# A minibinder for a peptidase A2 domain-containing protein

Let's begin with a phenylalanine. It sits on a strand of our target, a peptidase A2 domain-containing protein from Halanaerobiaceae, and two helices of a 64-residue minibinder gather around its ring. Every structure and every effect on binding that we discuss is computed; none has been measured.

The target sequence, which may be one domain of the protein: MTFKIQIKDNLPFVQMKVQYKDKEKMLKNVLVDTGSASSILKGELVREIGIKPEPEDILGSVRGVGGSEFVYIKRVDLLSIGDIIVDDFKIDVGEMDYGFDIDAIIGMDFLQKTGAIIDLHNCSISR

The starting binder: MTKAEQGLEKLRDFLKENKSVFKEAGVGSEEWNKLADSAIDFVYEAYGEIDDDDIAEVIYDVLN

A model of the two together, with the target as the first chain:
């Protein structure tokens, strides 16, 4: 089954559902980024479903164009873009204050694990 | 150990592991301050509030 990619400022965006324990949230502005090794959620948005720093969490850093950013690592119960689904997935959580409207990035970790196929000509994603 | 003491130890360990990130940012830079604040915020969120003087001491000990 194929799902729409919305092109915003010449970048590919999708919607993605996150489930954590007994709660879920639909993230509306999720950047598809094959140039990112890891996926990251905007911490401010996912706090409403209980994703927050805890003592057992591992801290890490990610490097971007504007420098480094510290993240913490969470294990979410489910990520889905339509029927493209991963369970029990380790994901970074960070501030993601980049100066534009973004709720998350899905990178190579998600894309390779799910076998996602990105069709930029038809603006669609499938598995 | 108290939660505050555990938080200070977590902060100390994380700063030690990431000394090169702080060095590349440069002391006094906007990036350095944001990185420090991010680490402090994590500890506050995970362990509760910790005495600012104790946090400053850990940062000074590890990054100086």
């Amino acid at each position: 089954m194929t799902f729409k990619i919305q092109i915003k400022d010449n970048l590919p965006f999708v919607q993605m559902k996150v489930q954590y324990k007994d709660k879920e949230k639909m993230l509306k502005n999720v950047l598809v980024d094959t140039g990112s090794a890891s996926s990251i959620l905007k911490g401010e948005l996912v706090r409403e479903i209980g994703i927050k720093p805890e003592p057992e969490d591992i801290l890490g850093s990610v490097r971007g164009v504007g420098g480094s950013e510290f993240v913490y690592i969470k294990r979410v119960d489910l990520l889905s873009i339509g029927d493209i689904i991963v369970d029990d997935f380790k994901i970074d959580v960070g501030e993601m204050d980049y100066g534009f409207d973004i709720d998350a990035i899905i990178g190579m970790d998600f894309l390779q694990k799910t076998g996602a196929i990105i069709d930029l000509h038809n603006c669609s994603i499938s598995r | 150990m108290t939660k505050a003491e555990q938080g200070l130890e977590k902060l100390r360990d994380f700063l030690k592991e990431n000394k090169s990130v702080f060095k590349e940012a440069g002391v006094g830079s906007e990036e350095w301050n944001k990185l420090a604040d991010s680490a402090i915020d994590f500890v506050y969120e995970a362990y509760g509030e910790i005495d600012d003087d104790d946090i400053a001491e850990v940062i000074y000990d590890v990054l100086n």

That ring is the target's Phe70. The site also includes Leu59, Ser61, Ser68 and Tyr72 on strands, a loop carrying Pro53 and Pro55, and charged residues such as Arg47, Arg63 and Glu95. Each variant makes one substitution in the binder and is compared with the working design, the strongest predicted binder up to that point.

## 1. S38Y

We start on the binder's second helix with S38Y, and predicted binding is weaker. The original serine rests against the target's Phe70. Tyrosine keeps that contact, reaches the target's Leu59, Val71 and Glu95, and hydrogen bonds to the backbone of Val93.

But look at its neighbours. The binder's Glu31 and Leu35 lose the target's Ser68, and Ala39 loses Phe70. The large ring may make its own contacts at the cost of how the helix sits. We keep serine.

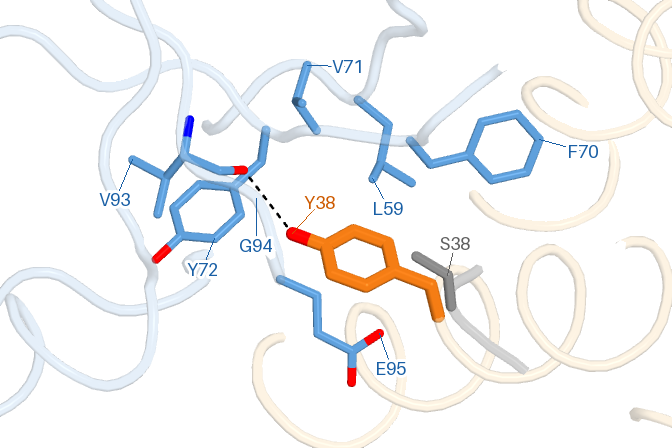
S38Y near the target's Leu59, Phe70, Val93 and Glu95, with the old side chain in gray, the new one in orange and target residues in blue. The close-ups each come from a single predicted structure, whose polar contacts are dashed; the discussion ignores those that don't recur across predictions.

## 2. V27P

With V27P, predicted binding is essentially unchanged. This position lies in a binder loop, where neither valine nor proline makes a lasting contact with the target. Proline restricts the backbone, which this loop apparently accommodates without benefit. Valine stays.

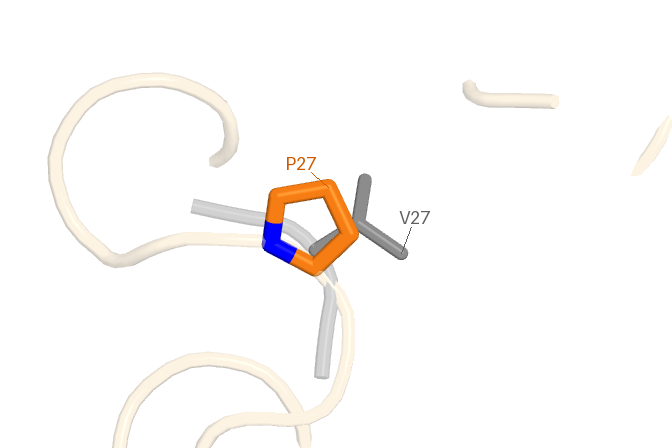
V27P, with no target residue near enough to be drawn.

## 3. V21A

Trimming the first helix with V21A makes predicted binding much weaker. The binder's Val21 lies against the target's Phe70, whereas alanine only grazes Ser68. Valine's branched side chain probably fills space at the edge of the hydrophobic contact that a lone methyl group cannot reach. We leave it in place.

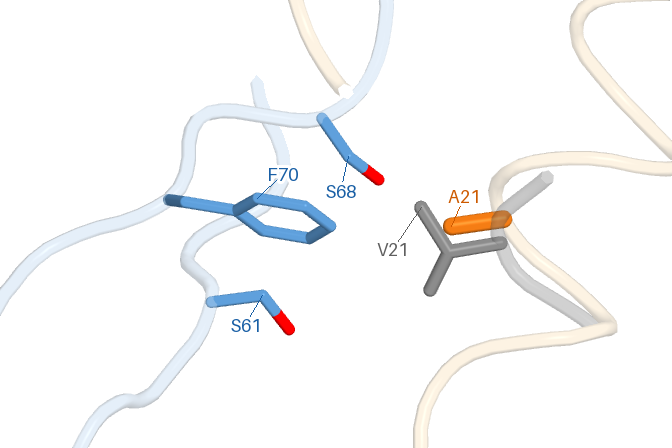
V21A beside the target's Ser61, Ser68 and Phe70.

## 4. S38V

Back at position 38, S38V gives weaker predicted binding. Valine touches the target's Phe70 just as serine does, and you might expect a hydrophobic group to suit that ring. Yet the binder's Glu31 and Leu35 again let go of the target's Ser68.

Both larger replacements disturb the same neighbours, which suggests that serine suits this spot because it is small. It remains in the working design.

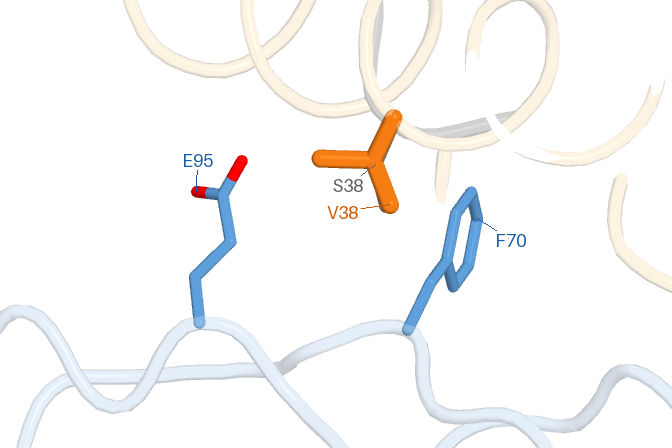
S38V with the target's Phe70 and Glu95.

## 5. E24M

Predicted binding stays about level with E24M. On the binder's first helix, Glu24 forms a salt bridge with the target's Arg63, and methionine leans against that arginine instead. An arginine offers both a charged tip and a hydrocarbon stem, so one kind of contact may compensate for the other. With nothing gained, glutamate stays.

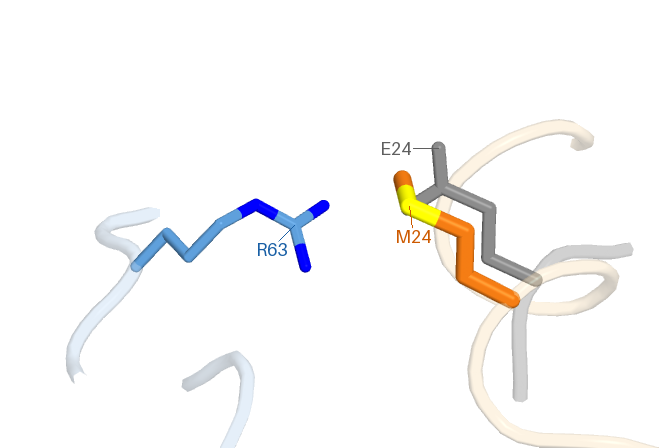
E24M next to the target's Arg63.

## 6. A46L

Next comes A46L, which leaves predicted binding weaker. The binder's Ala46, on the second helix, nestles against the target's Pro53, Glu54 and Pro55. Leucine meets those same residues and no new ones.

Meanwhile the binder's Lys10 and Phe42 lose the target's Asp57, and Ser38 loses Phe70. The extra bulk plausibly holds the helix away from the loop, so we keep alanine.

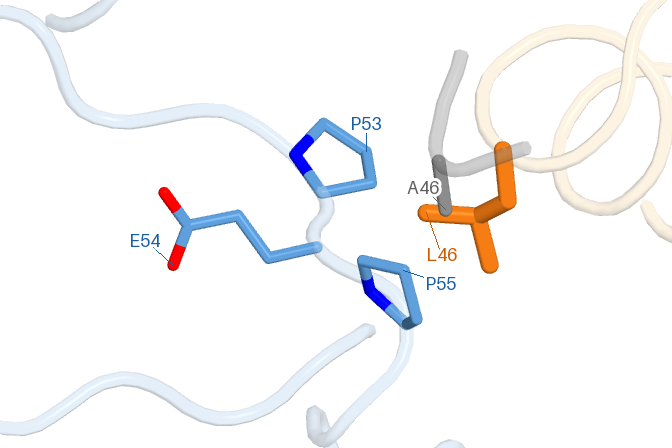
A46L against the target's Pro53, Glu54 and Pro55.

## 7. F42R

For F42R, predicted binding is far weaker. The binder's Phe42, on the second helix, sits among the target's Pro53, Asp57, Leu59 and Tyr72, a largely nonpolar setting well suited to an aromatic ring.

With arginine, the complex cannot be placed reliably, so we have no new contacts to interpret. A reasonable inference is that a flexible, charged side chain cannot replace this hydrophobic anchor. Phenylalanine is retained.

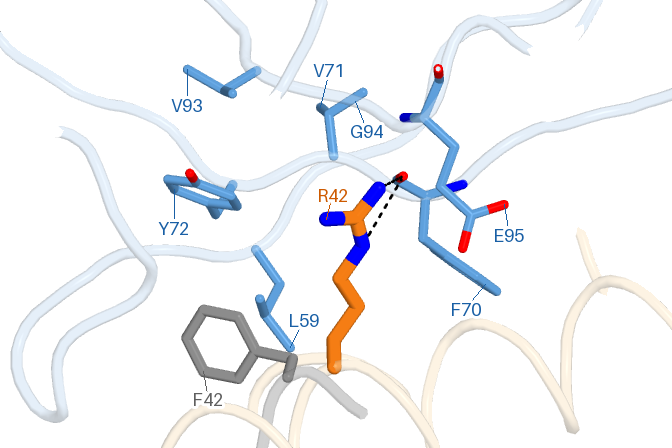
F42R, with target residues including Leu59, Phe70, Tyr72 and Glu95.

## 8. S20E

S20E makes no appreciable difference to predicted binding. Position 20 is on the binder's first helix, immediately beside Val21, but neither serine nor glutamate engages the target consistently. Being next to a sensitive position in the sequence does not put a side chain in the interface. Serine stays.

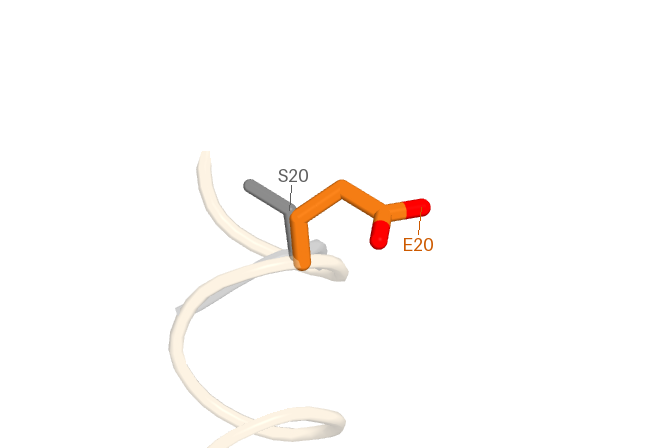
S20E, with no target residue within drawing range.

## 9. L35Q

Now take L35Q: predicted binding is about the same. The binder's Leu35, on the second helix, touches the target's Ser68 and Phe70. Glutamine gives up the ring, lies along Ser68 and Glu69, and hydrogen bonds to Ser61 and the Ser68 backbone.

The surroundings adjust too. The binder's Asn18, Val21 and Phe22 leave the target's Phe70, while Phe42 reaches it, Lys10 meets Leu59, and Glu31 gains a hydrogen bond to Ser68. Gains and losses seem to cancel, and we keep leucine.

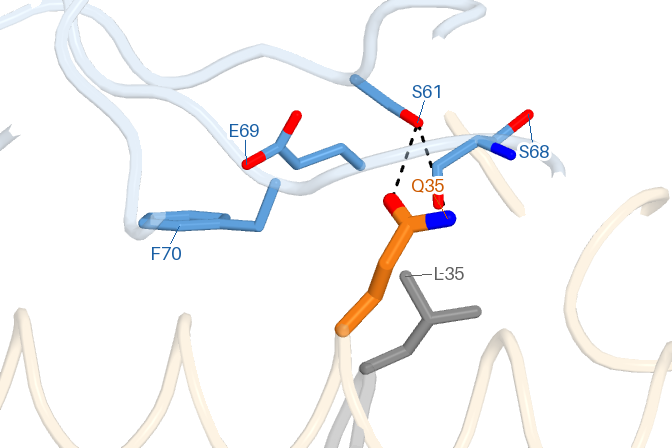
L35Q among the target's Ser61, Ser68, Glu69 and Phe70.

## 10. E31K

Reversing a charge with E31K makes predicted binding stronger. At this position on the binder's second helix, glutamate and lysine both hydrogen bond to the backbone of the target's Ser68. The only other difference is that the binder's Leu35 no longer touches that serine.

So the contacts don't explain the gain. Positive charge may suit a surface bearing the target's Glu69, Glu95 and Asp97, although Lys31 forms no salt bridge with them. This variant becomes the working design.

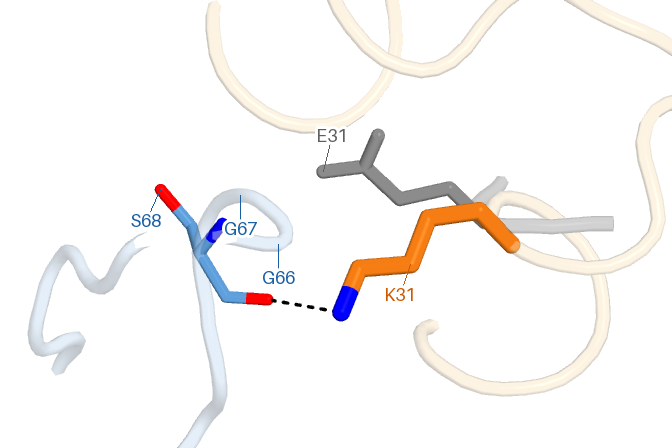
E31K beside the target's Gly66, Gly67 and Ser68.

## 11. L35R

With Lys31 in place, L35R gives much weaker predicted binding. The binder's Leu35 now touches only the target's Phe70. Arginine keeps that contact and adds a hydrogen bond to the Ser68 backbone, but the binder's Lys31 loses its own bond there, and Ser38 comes off Phe70.

The two long, positive side chains, a helical turn apart, may be competing for the same stretch of backbone. Leucine stays.

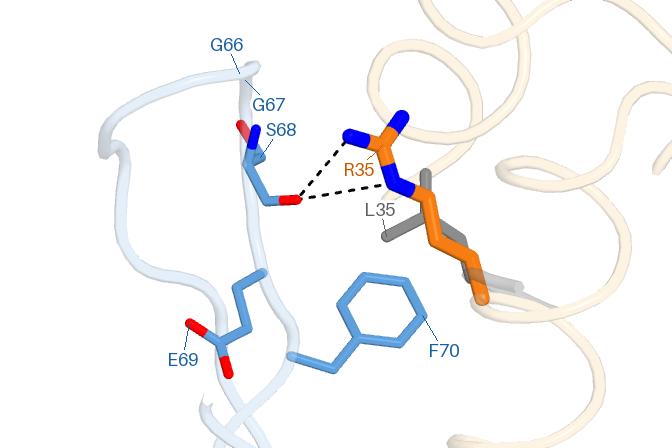
L35R near the target's Ser68, Glu69 and Phe70.

## 12. E45M

E45M leaves predicted binding roughly where it was. On the binder's second helix, Glu45 forms a salt bridge with the target's Arg47 and rests on Pro53. Methionine preserves only the proline contact.

Elsewhere, the binder's Lys34 picks up salt bridges with the target's Glu95 and Asp97. Either these offset the loss, or the original bridge contributes little; this variant cannot tell us which. We keep glutamate.

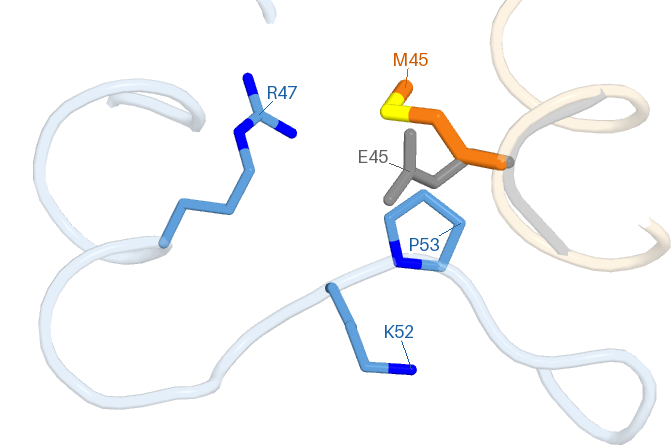
E45M with the target's Arg47, Lys52 and Pro53.

## 13. L35Y

Predicted binding becomes far weaker with L35Y. Where leucine touches the target's Phe70, tyrosine spreads across Ser68, Glu69 and Phe70. The binder's Lys31 moves its hydrogen bond from the target's Ser68 backbone to that of Gly66, and Lys34 pairs with Glu95.

Notice that a broader footprint need not mean a better fit. The rigid ring may be awkward here, but the contacts alone don't account for such a drop. The substitution is set aside.

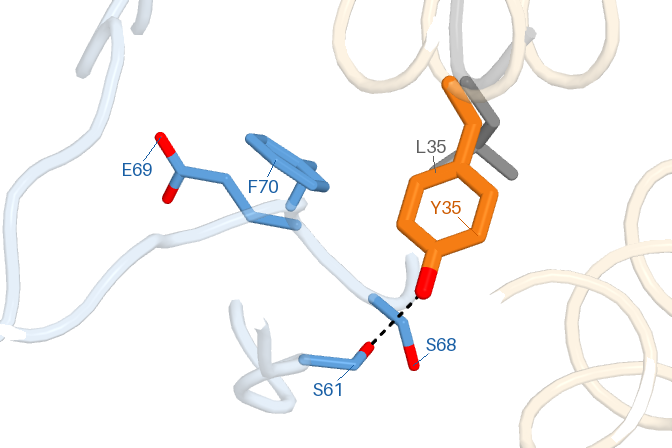
L35Y alongside the target's Ser61, Ser68, Glu69 and Phe70.

## 14. L35M

A conservative swap, L35M, makes predicted binding much weaker. Methionine touches the target's Phe70 as leucine does, but the binder's Ser38 and Ala39 lose that ring. Ser38 instead hydrogen bonds to the target's Glu95, and Lys34 pairs with Asp97.

Hydrophobicity alone is evidently not enough, and leucine's compact shape may help seat the helix. Remember that glutamine is tolerated here, though we see it only alongside Glu31, so the comparison is imperfect. We keep leucine.

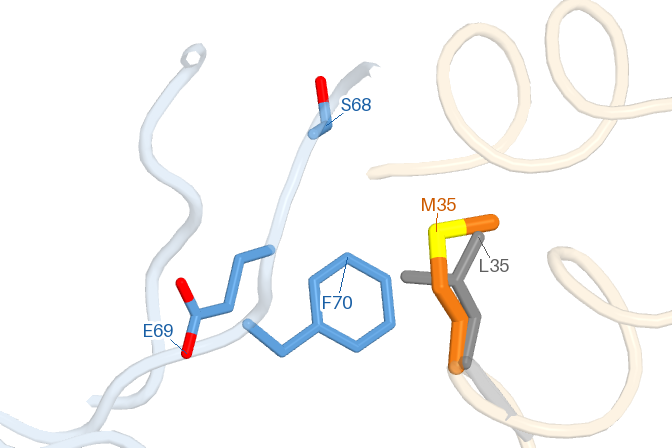
L35M by the target's Ser68, Glu69 and Phe70.

## 15. A46F

Returning to position 46 with A46F, we find predicted binding far weaker. Phenylalanine meets the target's Pro53, Glu54 and Pro55, just as alanine does, but the pose shifts. The binder's Asn18, Val21 and Phe22 leave the target's Phe70, while Lys10 reaches Leu59, Asn18 bonds to Ser61, and Phe42 touches Pro55.

Together with the leucine result, this suggests that the loop leaves little room for bulk. Alanine stays.

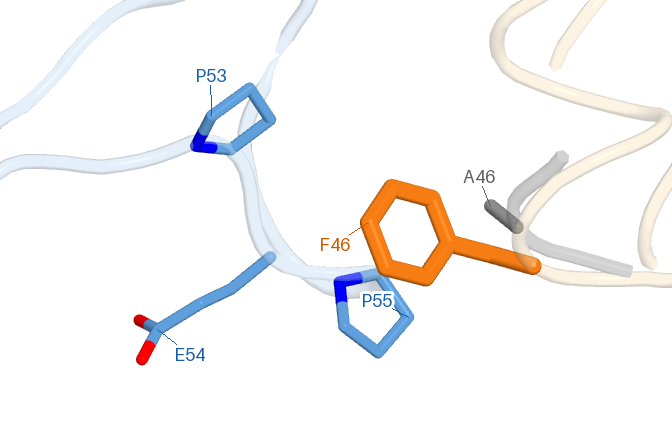
A46F at the target's Pro53, Glu54 and Pro55, with the old binder superimposed on the new pose.

## 16. F14Y

Adding a hydroxyl with F14Y yields stronger predicted binding. On the binder's first helix, Phe14 lies against the target's Leu59, Gly60 and Phe70. Tyrosine keeps all of that and hydrogen bonds to Ser61.

The binder's Asn18, Val21 and Phe22 leave the target's Phe70, but Asn18 now bonds to Ser61, Val21 rests against it, and Lys10 reaches Leu59. Similar shifts accompany L35Q and A46F without a gain, so the likelier explanation is the new hydroxyl bond on a ring that already fits. We carry Tyr14 forward alongside Lys31.

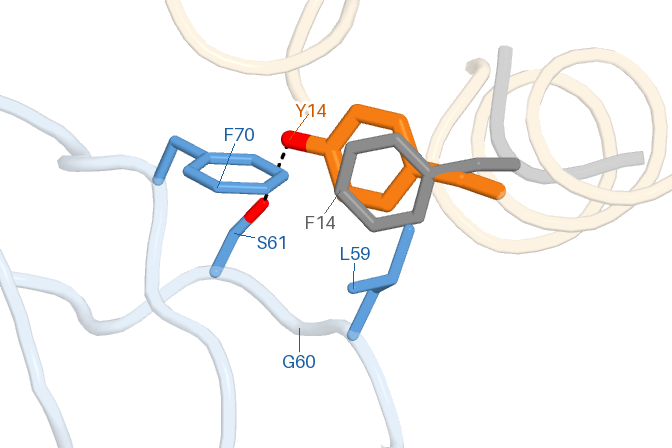
F14Y with the target's Leu59, Gly60, Ser61 and Phe70.

## 17. A39Y

With A39Y, predicted binding is much weaker. The binder's Ala39, on the second helix, touches the target's Phe70, and tyrosine extends to Leu59 as well. However, the binder's Tyr14 loses both its contact with the target's Gly60 and its hydrogen bond to Ser61, and Lys10 loses Leu59. The new ring probably crowds the space that Tyr14 uses, so alanine remains.

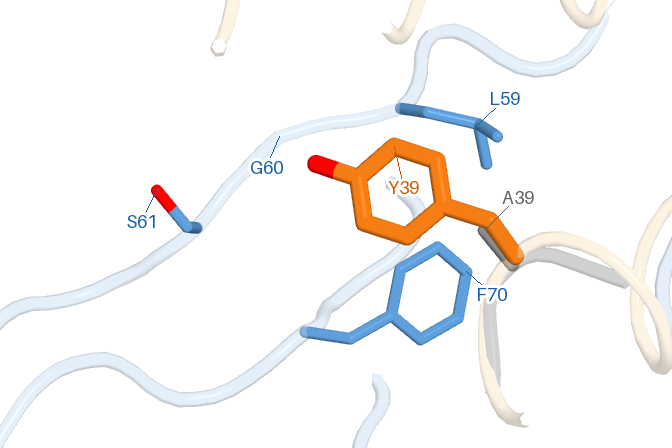
A39Y near the target's Leu59, Gly60, Ser61 and Phe70.

## What this target wants

Our best design carries E31K and F14Y. Its predicted binding is far stronger than that of the starting binder, and its interface is modelled with confidence.

The final sequence: MTKAEQGLEKLRDYLKENKSVFKEAGVGSEKWNKLADSAIDFVYEAYGEIDDDDIAEVIYDVLN

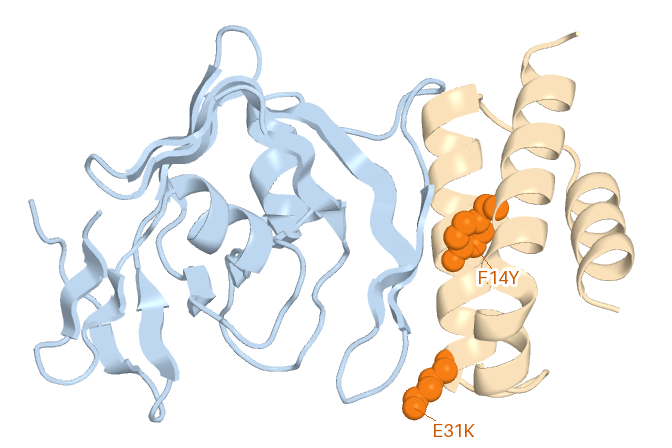
The whole final complex, with the target in pale blue, the binder in pale orange and the side chains changed by E31K and F14Y as orange spheres.

The predictions favor an aromatic core on the binder. Phe42 lies among the target's Pro53, Leu59, Phe70 and Tyr72, while Tyr14 covers Leu59 and Phe70 and offers its hydroxyl to Ser61. Around that core they favor valine at 21, leucine at 35 and small side chains at 38, 39 and 46, which appear to let the second helix lie close.

Polar contacts frame the core. Lysine is favored over glutamate at binder position 31, and in the final model it bonds to the target's Gly66 backbone. The binder's Lys34 pairs with Glu95 and Asp97, Lys10 and Tyr47 bond to the backbone of the Pro55 loop, and Asn18 bonds to Ser61, although no variant tests these four positions. The salt bridges from the binder's Glu24 and Glu45 each seem replaceable, and positions 20 and 27 tolerate the substitutions tried.

What should you avoid? The predictions argue against arginine at 42, trimming 21 to alanine, and adding bulk at 38, 39 or 46. With Lys31 present, they also disfavor arginine, tyrosine and methionine at 35. Above all, they favor side chains that fit without displacing their neighbours.